Scientist: The target is LptC from Sphingobacteriaceae, a periplasmic protein of the lipopolysaccharide export transporter. Its sequence, possibly a single domain, is: MLLLPLFFFACENDLKKVQQISSREVNKPVETTIGVDVLYSDSAKVKARMTAPIMLQYTETKKVKPYYEMPKGVHIDFFDTKQKIMSTVTADYAITKNLNKVIELHRNVVVVNDKGDTFKSEELIWDQAAKHFYSNQFSTITQPDGNTMSGNTFRCNEDLSSPEFNQGTGTLFIKEGRKF

The starting design is a 76-residue minibinder: DNDYLHIRITNADGETVEVRGRAEKLTLAEMKEIGEFAADIIEEIEKKSGKKQDWKVEIFFAKNKKELLELIKKSQ

Modelled complex:
Amino acid sequence: MLLLPLFFFACENDLKKVQQISSREVNKPVETTIGVDVLYSDSAKVKARMTAPIMLQYTETKKVKPYYEMPKGVHIDFFDTKQKIMSTVTADYAITKNLNKVIELHRNVVVVNDKGDTFKSEELIWDQAAKHFYSNQFSTITQPDGNTMSGNTFRCNEDLSSPEFNQGTGTLFIKEGRKF
Amino acid sequence: DNDYLHIRITNADGETVEVRGRAEKLTLAEMKEIGEFAADIIEEIEKKSGKKQDWKVEIFFAKNKKELLELIKKSQ
Repeated sequence: MLLLPLFFFACENDLKKVQQISSREVNKPVETTIGVDVLYSDSAKVKARMTAPIMLQYTETKKVKPYYEMPKGVHIDFFDTKQKIMSTVTADYAITKNLNKVIELHRNVVVVNDKGDTFKSEELIWDQAAKHFYSNQFSTITQPDGNTMSGNTFRCNEDLSSPEFNQGTGTLFIKEGRKF
Repeated sequence: DNDYLHIRITNADGETVEVRGRAEKLTLAEMKEIGEFAADIIEEIEKKSGKKQDWKVEIFFAKNKKELLELIKKSQ
């Protein structure tokens, strides 16, 4: 009698209490960092610098791999091989996964390159191992002359070159008497 | 395996030329080629009319005809 029914009831009550505490602890970060400033390097060259007001670190659980969250927004500068800023990224939210090799940007994602091209989406994913960006959300690129591309699936290189859409629209303006 | 492409070329007076085609994907290179194609069409139109003006080129690109028509419909 004390073996199974009491053990079961005691374990069930303890599991419910543990689940409540674990739910609180899983939803709480292990470490909070204020004023984050992180450098990403490849082959001993800095390729990106990320800043954020707050970063929350979550450690591995049985169900969840470790990750970082930037719930108050993020700013990322990307550098060319001459260490000049080639683009700047902002978003209202970011989360890093896969040991910081995948960075997801969400809400009001804006990228501006050194030519004044502007990318906007609700999602942009930086896959550092694959060395590309992609989005599965509606995205737009606007050039300074007003030309645009928009679509539901976006991909480009880390230098924001070779943007492509699998489905979408584009708009070009051909001004009076000008060659395209 | 090519997807559906629709190009609408519109002047300030609302006159429109529409062209259908195919492409594998929509890239900046494809946008440039479409822009050059549209500029050639515009040049011929302006040569006949004697009027130069601003033009807008709208490009619609989708995997299938149904999605293409939905994109076009959303535009007007």

How does it sit?

Colleague: All structures and binding effects here are computed predictions, with no experiments behind them. Binder strand 3 pairs with a target strand, with backbone hydrogen bonds from W55, V57, I59 and V61's starting counterpart, F61, to target I174, L172, G170 and G168. Nearby, binder L26, L28 and M31 gather around target M149, and binder K25 forms a salt bridge with target E164. Throughout, residues numbered above 76 belong to the target, and the rest to the binder.

Scientist: Judge the variant with A39->I and F61->V: does predicted binding drop?

Colleague: No, it climbs. On helix 1, A39 only grazes target I174 and F180, while isoleucine rests against both, plausibly filling a hydrophobic gap. V61 gives up phenylalanine's contact with target N166 but keeps the backbone bond to G168. Either mutation could be responsible, and both carry forward into the reference, the best design so far, on which each variant is built and judged.

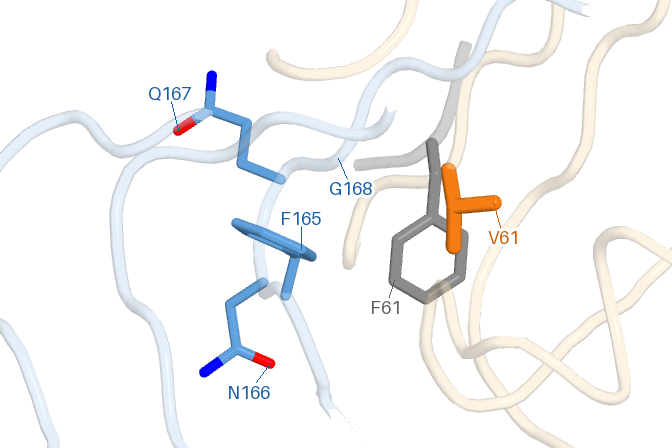
F61->V beside target F165, N166, Q167 and G168, with the old side chain gray, the new one orange and target residues blue. Each close-up shows one of several predicted models, with close polar atoms joined by dashes; only those that persist from model to model count as bonds in the text.

Scientist: Is binding preserved with A23->E, M31->F, I39->A and I72->L?

Colleague: No, it's predicted to be reduced. On helix 1, F31 keeps methionine's partners, target M149, G170 and L172, and adds N147, T148 and T171. But alanine at 39 surrenders the packing against I174 and F180, which may outweigh that wider reach. Positions 23 and 72 make no lasting target contact. The reference stays.

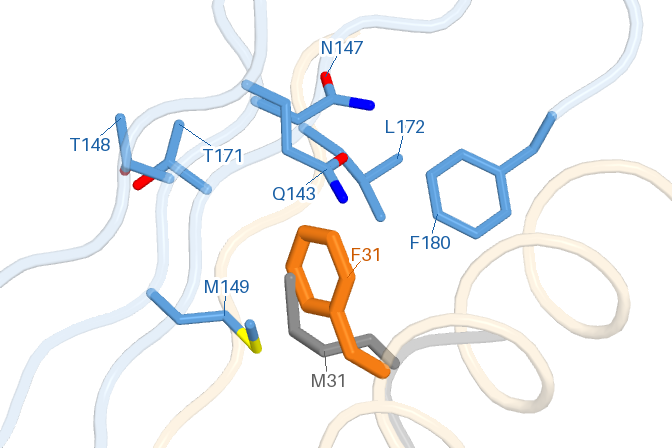
M31->F among target N147, T148, M149, T171 and L172.

Scientist: If you tried M31->D and L71->D, what would you anticipate?

Colleague: A large decline in predicted binding. D31 loses all of methionine's packing, and on helix 2, D71 leaves target Q167 and only brushes T169. The binder shifts, breaking the K25 salt bridge and L26's backbone bond to target F165. A short, charged side chain probably suits the greasy M149 and L172 poorly, though D71 may share the blame.

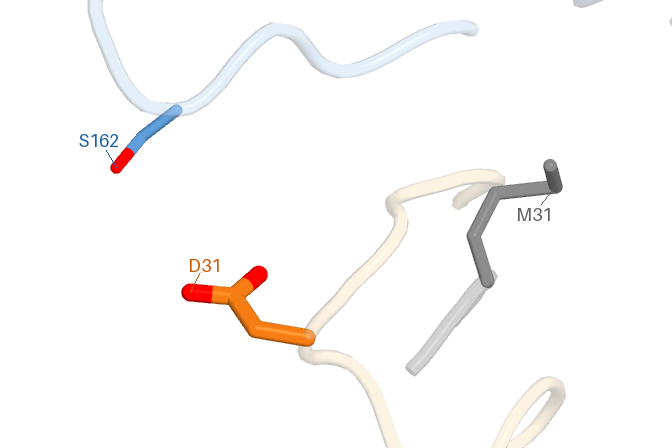
M31->D in an overlay of the two binders, with target S162.

Scientist: Judge D1->S, D3->N, H6->L and K32->N together: does binding drop?

Colleague: No, it's predicted to climb. On strand 1, D3 has no stable partner, whereas N3 hydrogen-bonds to target Q167 and the backbone of N166. Asparagine's amide can donate hydrogen bonds, which a charged aspartate side chain cannot. On helix 1, N32 settles against target F180, which lysine only skims. Positions 1 and 6 stay off the interface. The credit can't be divided, and all four mutations join the reference.

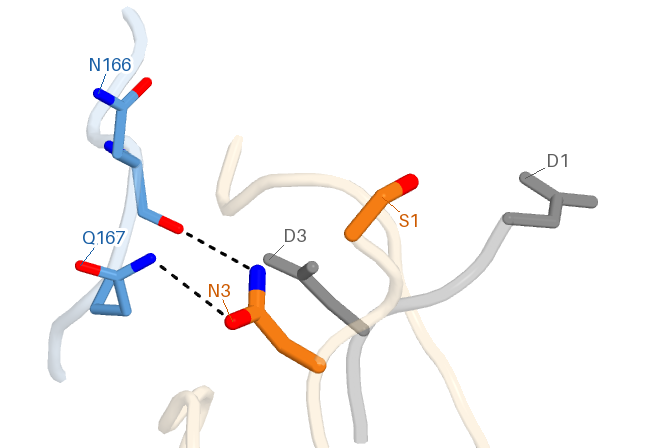
D3->N and D1->S with target N166 and Q167.

Scientist: Is binding preserved in the L26->N, I59->L variant?

Colleague: No, computed binding is sharply reduced. From its loop, L26 lies against target M149, G168 and T169 and bonds to the backbone of F165; asparagine manages only glancing contacts. L59 keeps its hold on target G170 but loses L172. The N3 hydrogen bonds and K25 salt bridge also vanish, suggesting that nonpolar packing here positions the surrounding polar contacts.

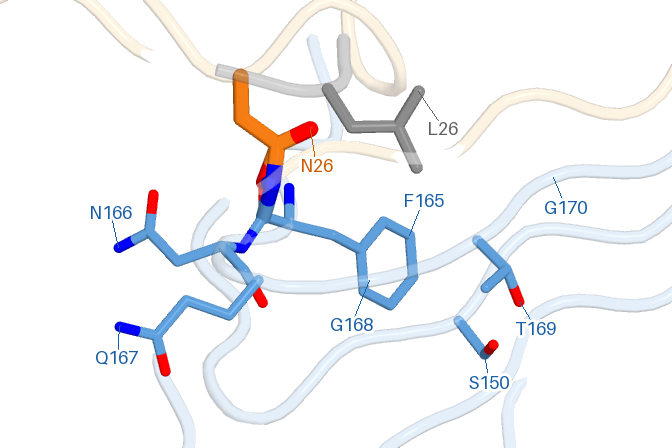
L26->N near target S150 and F165 through G170.

Scientist: What would you anticipate from F60->H and K74->Q?

Colleague: Essentially no change in predicted binding. On strand 3, histidine leans on target T169 as phenylalanine does, and adds a hydrogen bond to it. That bond may merely replace one with water. Position 74, on helix 2, has no persistent target contact either way. Neither mutation is kept.

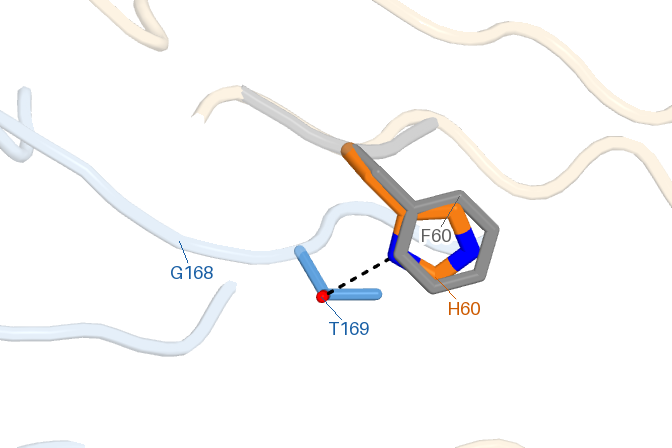
F60->H beside target G168 and T169.

Scientist: Judge L26->D, I42->M, E46->D and K56->S: does binding drop?

Colleague: Yes, it's predicted to drop steeply. In the reference, L26 covers target M149, helix 1's I42 touches I174, E46 forms a salt bridge with R178, and strand 3's K56 lies across T171 and F173. The variant can't be placed reliably, so its contacts are unknown. Putting a charge at the nonpolar site of L26 is a plausible cause, but it isn't isolated.

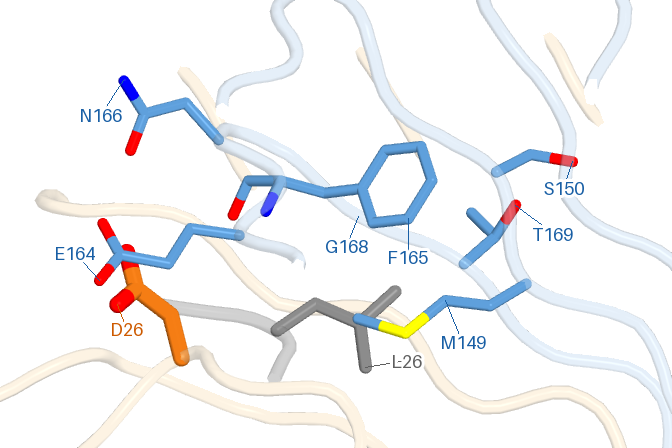
L26->D with target M149, E164, F165, G168 and T169.

Scientist: Is binding preserved with V57->N and I59->Q?

Colleague: No, it's greatly reduced in the prediction, and no trustworthy arrangement of the complex emerges. The original side chains meet target I174 and L172 while their backbones pair with the target strand. Making both polar probably removes the hydrophobic support for that pairing.

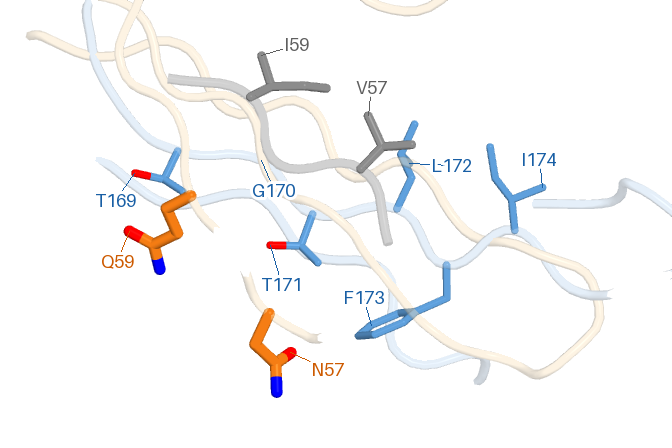
V57->N and I59->Q overlaid on the reference, along target T169 through I174.

Scientist: If you tried I39->V and F60->Y, what would you expect?

Colleague: Essentially unchanged modelled binding. V39 still reaches target I174, R178 and F180, and Y60 still rests on T169. A smaller branched side chain seems sufficient at 39, and another ring serves at 60. The reference stands.

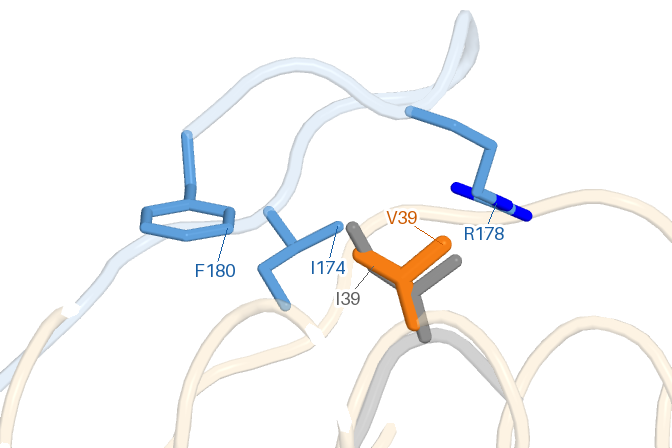
I39->V beside target I174, R178 and F180.

Scientist: Judge L26->K with I59->E: does binding drop?

Colleague: Yes, predicted binding drops a long way. K26 only skirts target E164 and F165, without leucine's packing or backbone bond. E59 retains its backbone bond to target G170 but loses the packing on G170 and L172. Farther off, I42 separates from target I174, and E46 from R178. Both mutations bring charge to largely nonpolar surface, which is likely costly.

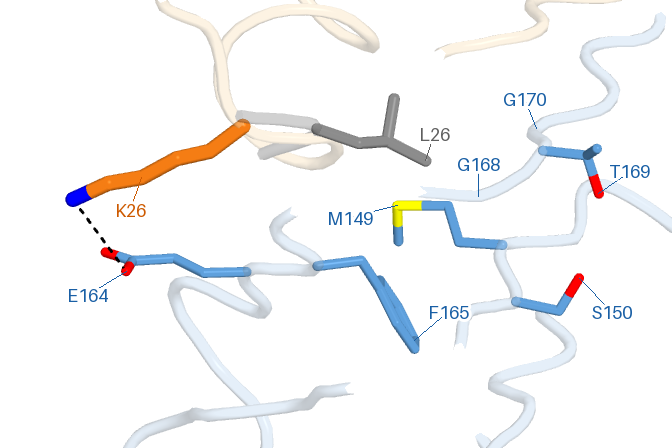
L26->K among target M149, E164, F165, G168 and T169.

Scientist: Is binding preserved with T27->S and E67->A?

Colleague: Yes, essentially preserved, by the prediction. In the loop, serine meets target E164 just as threonine does, so the extra methyl group looks dispensable. Position 67, on helix 2, has no consistent target partner in either design. Neither mutation carries forward.

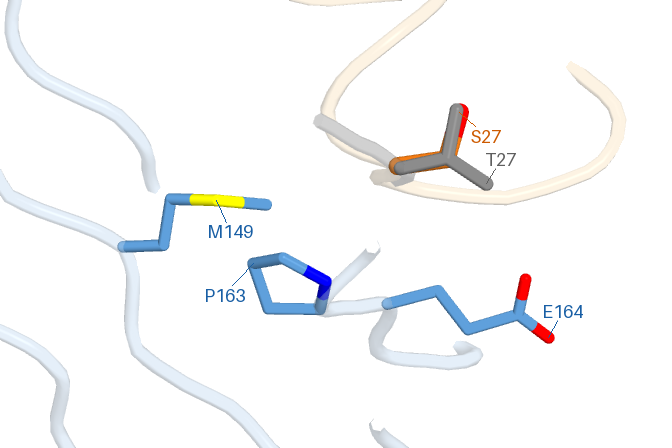
T27->S near target M149, P163 and E164.

Scientist: What would you anticipate from K52->R, Q53->Y, E58->Y and I59->Q?

Colleague: Essentially no change in computed binding, so the reference remains. In the loop before strand 3, R52 keeps contact with target E176 but sits near the like-charged R178. The tyrosines make only marginal contacts, like the residues they replace. Q59 keeps the backbone bond to target G170 while losing isoleucine's packing, and binder L26 gains contact with G170 and L28 with M149. So glutamine at 59 is tolerable in this company. That suggests the earlier loss with V57->N and I59->Q comes from position 57 or from the combination.

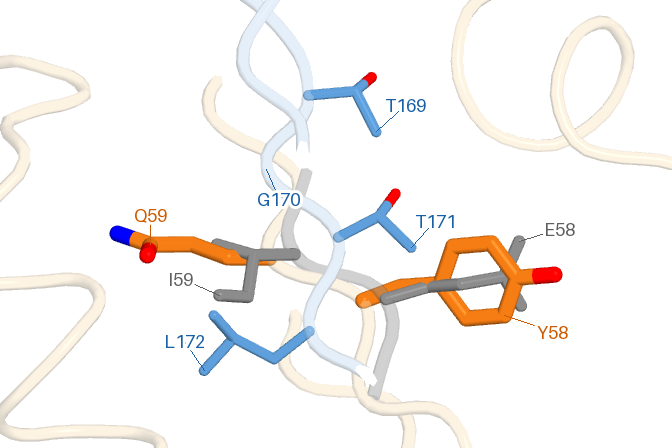
I59->Q and E58->Y along target T169, G170, T171 and L172.

Scientist: Judge E24->K, A38->L, K56->N and E58->F: does binding drop?

Colleague: No, it's predicted to hold steady. L38 on helix 1 now presses on target I174, and F58 on T171, while N56 releases T171 and keeps F173. Loop position 24 stays at the fringe of target N166. A salt bridge forms between K52 and target E176 as the one between E46 and R178 goes. Gains and losses may cancel, and the reference is unchanged.

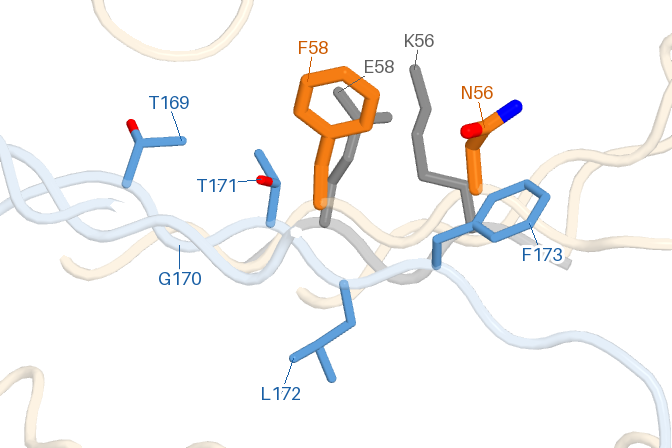
K56->N and E58->F along target T169 through F173.

Scientist: Is binding preserved with E36->D and Q53->R?

Colleague: Yes, modelled binding is essentially preserved. On helix 1, the shorter D36 nearly loses touch with target F180, apparently at little cost. R53, like glutamine, only flanks target E176, so the opposite charge yields no salt bridge. Neither is adopted.

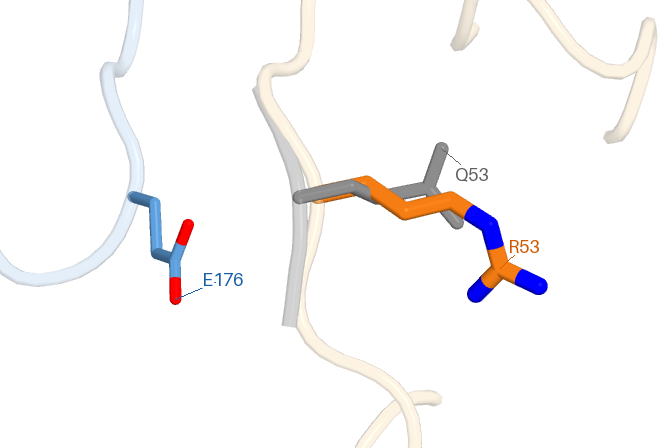
Q53->R near target E176.

Scientist: If you tried I42->L and K56->T, what would you anticipate?

Colleague: Essentially no predicted change, and the reference stays. Leucine supplies similar nonpolar bulk against target I174. T56 loses target T171 but keeps F173, as asparagine does, so lysine's length seems unnecessary.

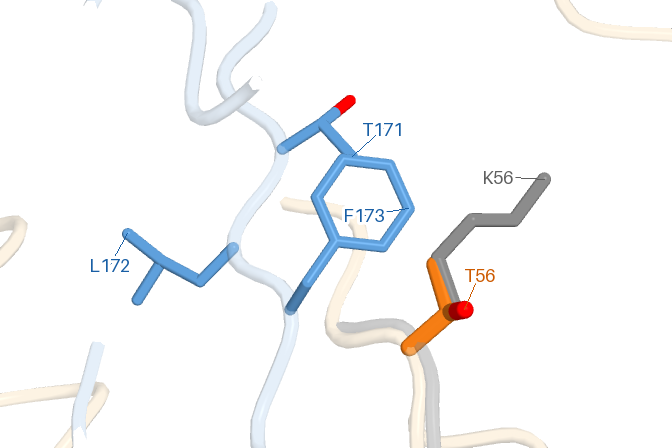
K56->T beside target T171, L172 and F173.

Scientist: Which design comes out best overall?

Colleague: The one carrying A39->I and F61->V plus D1->S, D3->N, H6->L and K32->N. Its predicted binding is far better than the starting design's, and its interface is modelled with confidence. Its sequence is: SNNYLLIRITNADGETVEVRGRAEKLTLAEMNEIGEFAIDIIEEIEKKSGKKQDWKVEIFVAKNKKELLELIKKSQ

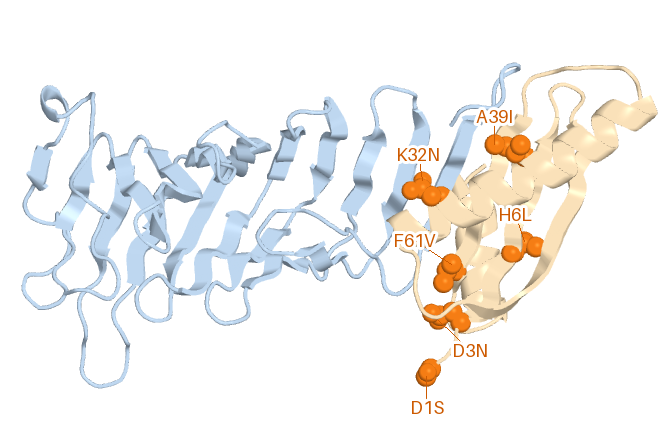
The whole final complex, with the target pale blue, the binder pale orange and side chains that differ from the start as orange spheres.

Scientist: So what does this target want from a binder?

Colleague: The predictions favor a strand that pairs with target G168 through I174, using the backbones of binder 55, 57, 59 and 61, with hydrophobic side chains alongside. That means leucine at 26 and methionine at 31 against target M149, valine at 57 against I174, and isoleucine or valine at 39 reaching I174 and F180. Isoleucine or leucine serves at 42, and isoleucine at 59 covers L172, though glutamine can be tolerated. At the edges, asparagines at 3 and 32 and valine at 61 accompany predicted gains, while 27, 53, 56, 58 and 60 accept alternatives.

The predictions disfavor variants with polar or charged residues at 26, aspartate at 31, alanine at 39, or polar residues at both 57 and 59. Because the mutations come in groups, each preference is an inference, but the shared lesson is to preserve the strand pairing and its nonpolar support, since extra contacts alone don't guarantee better predicted binding.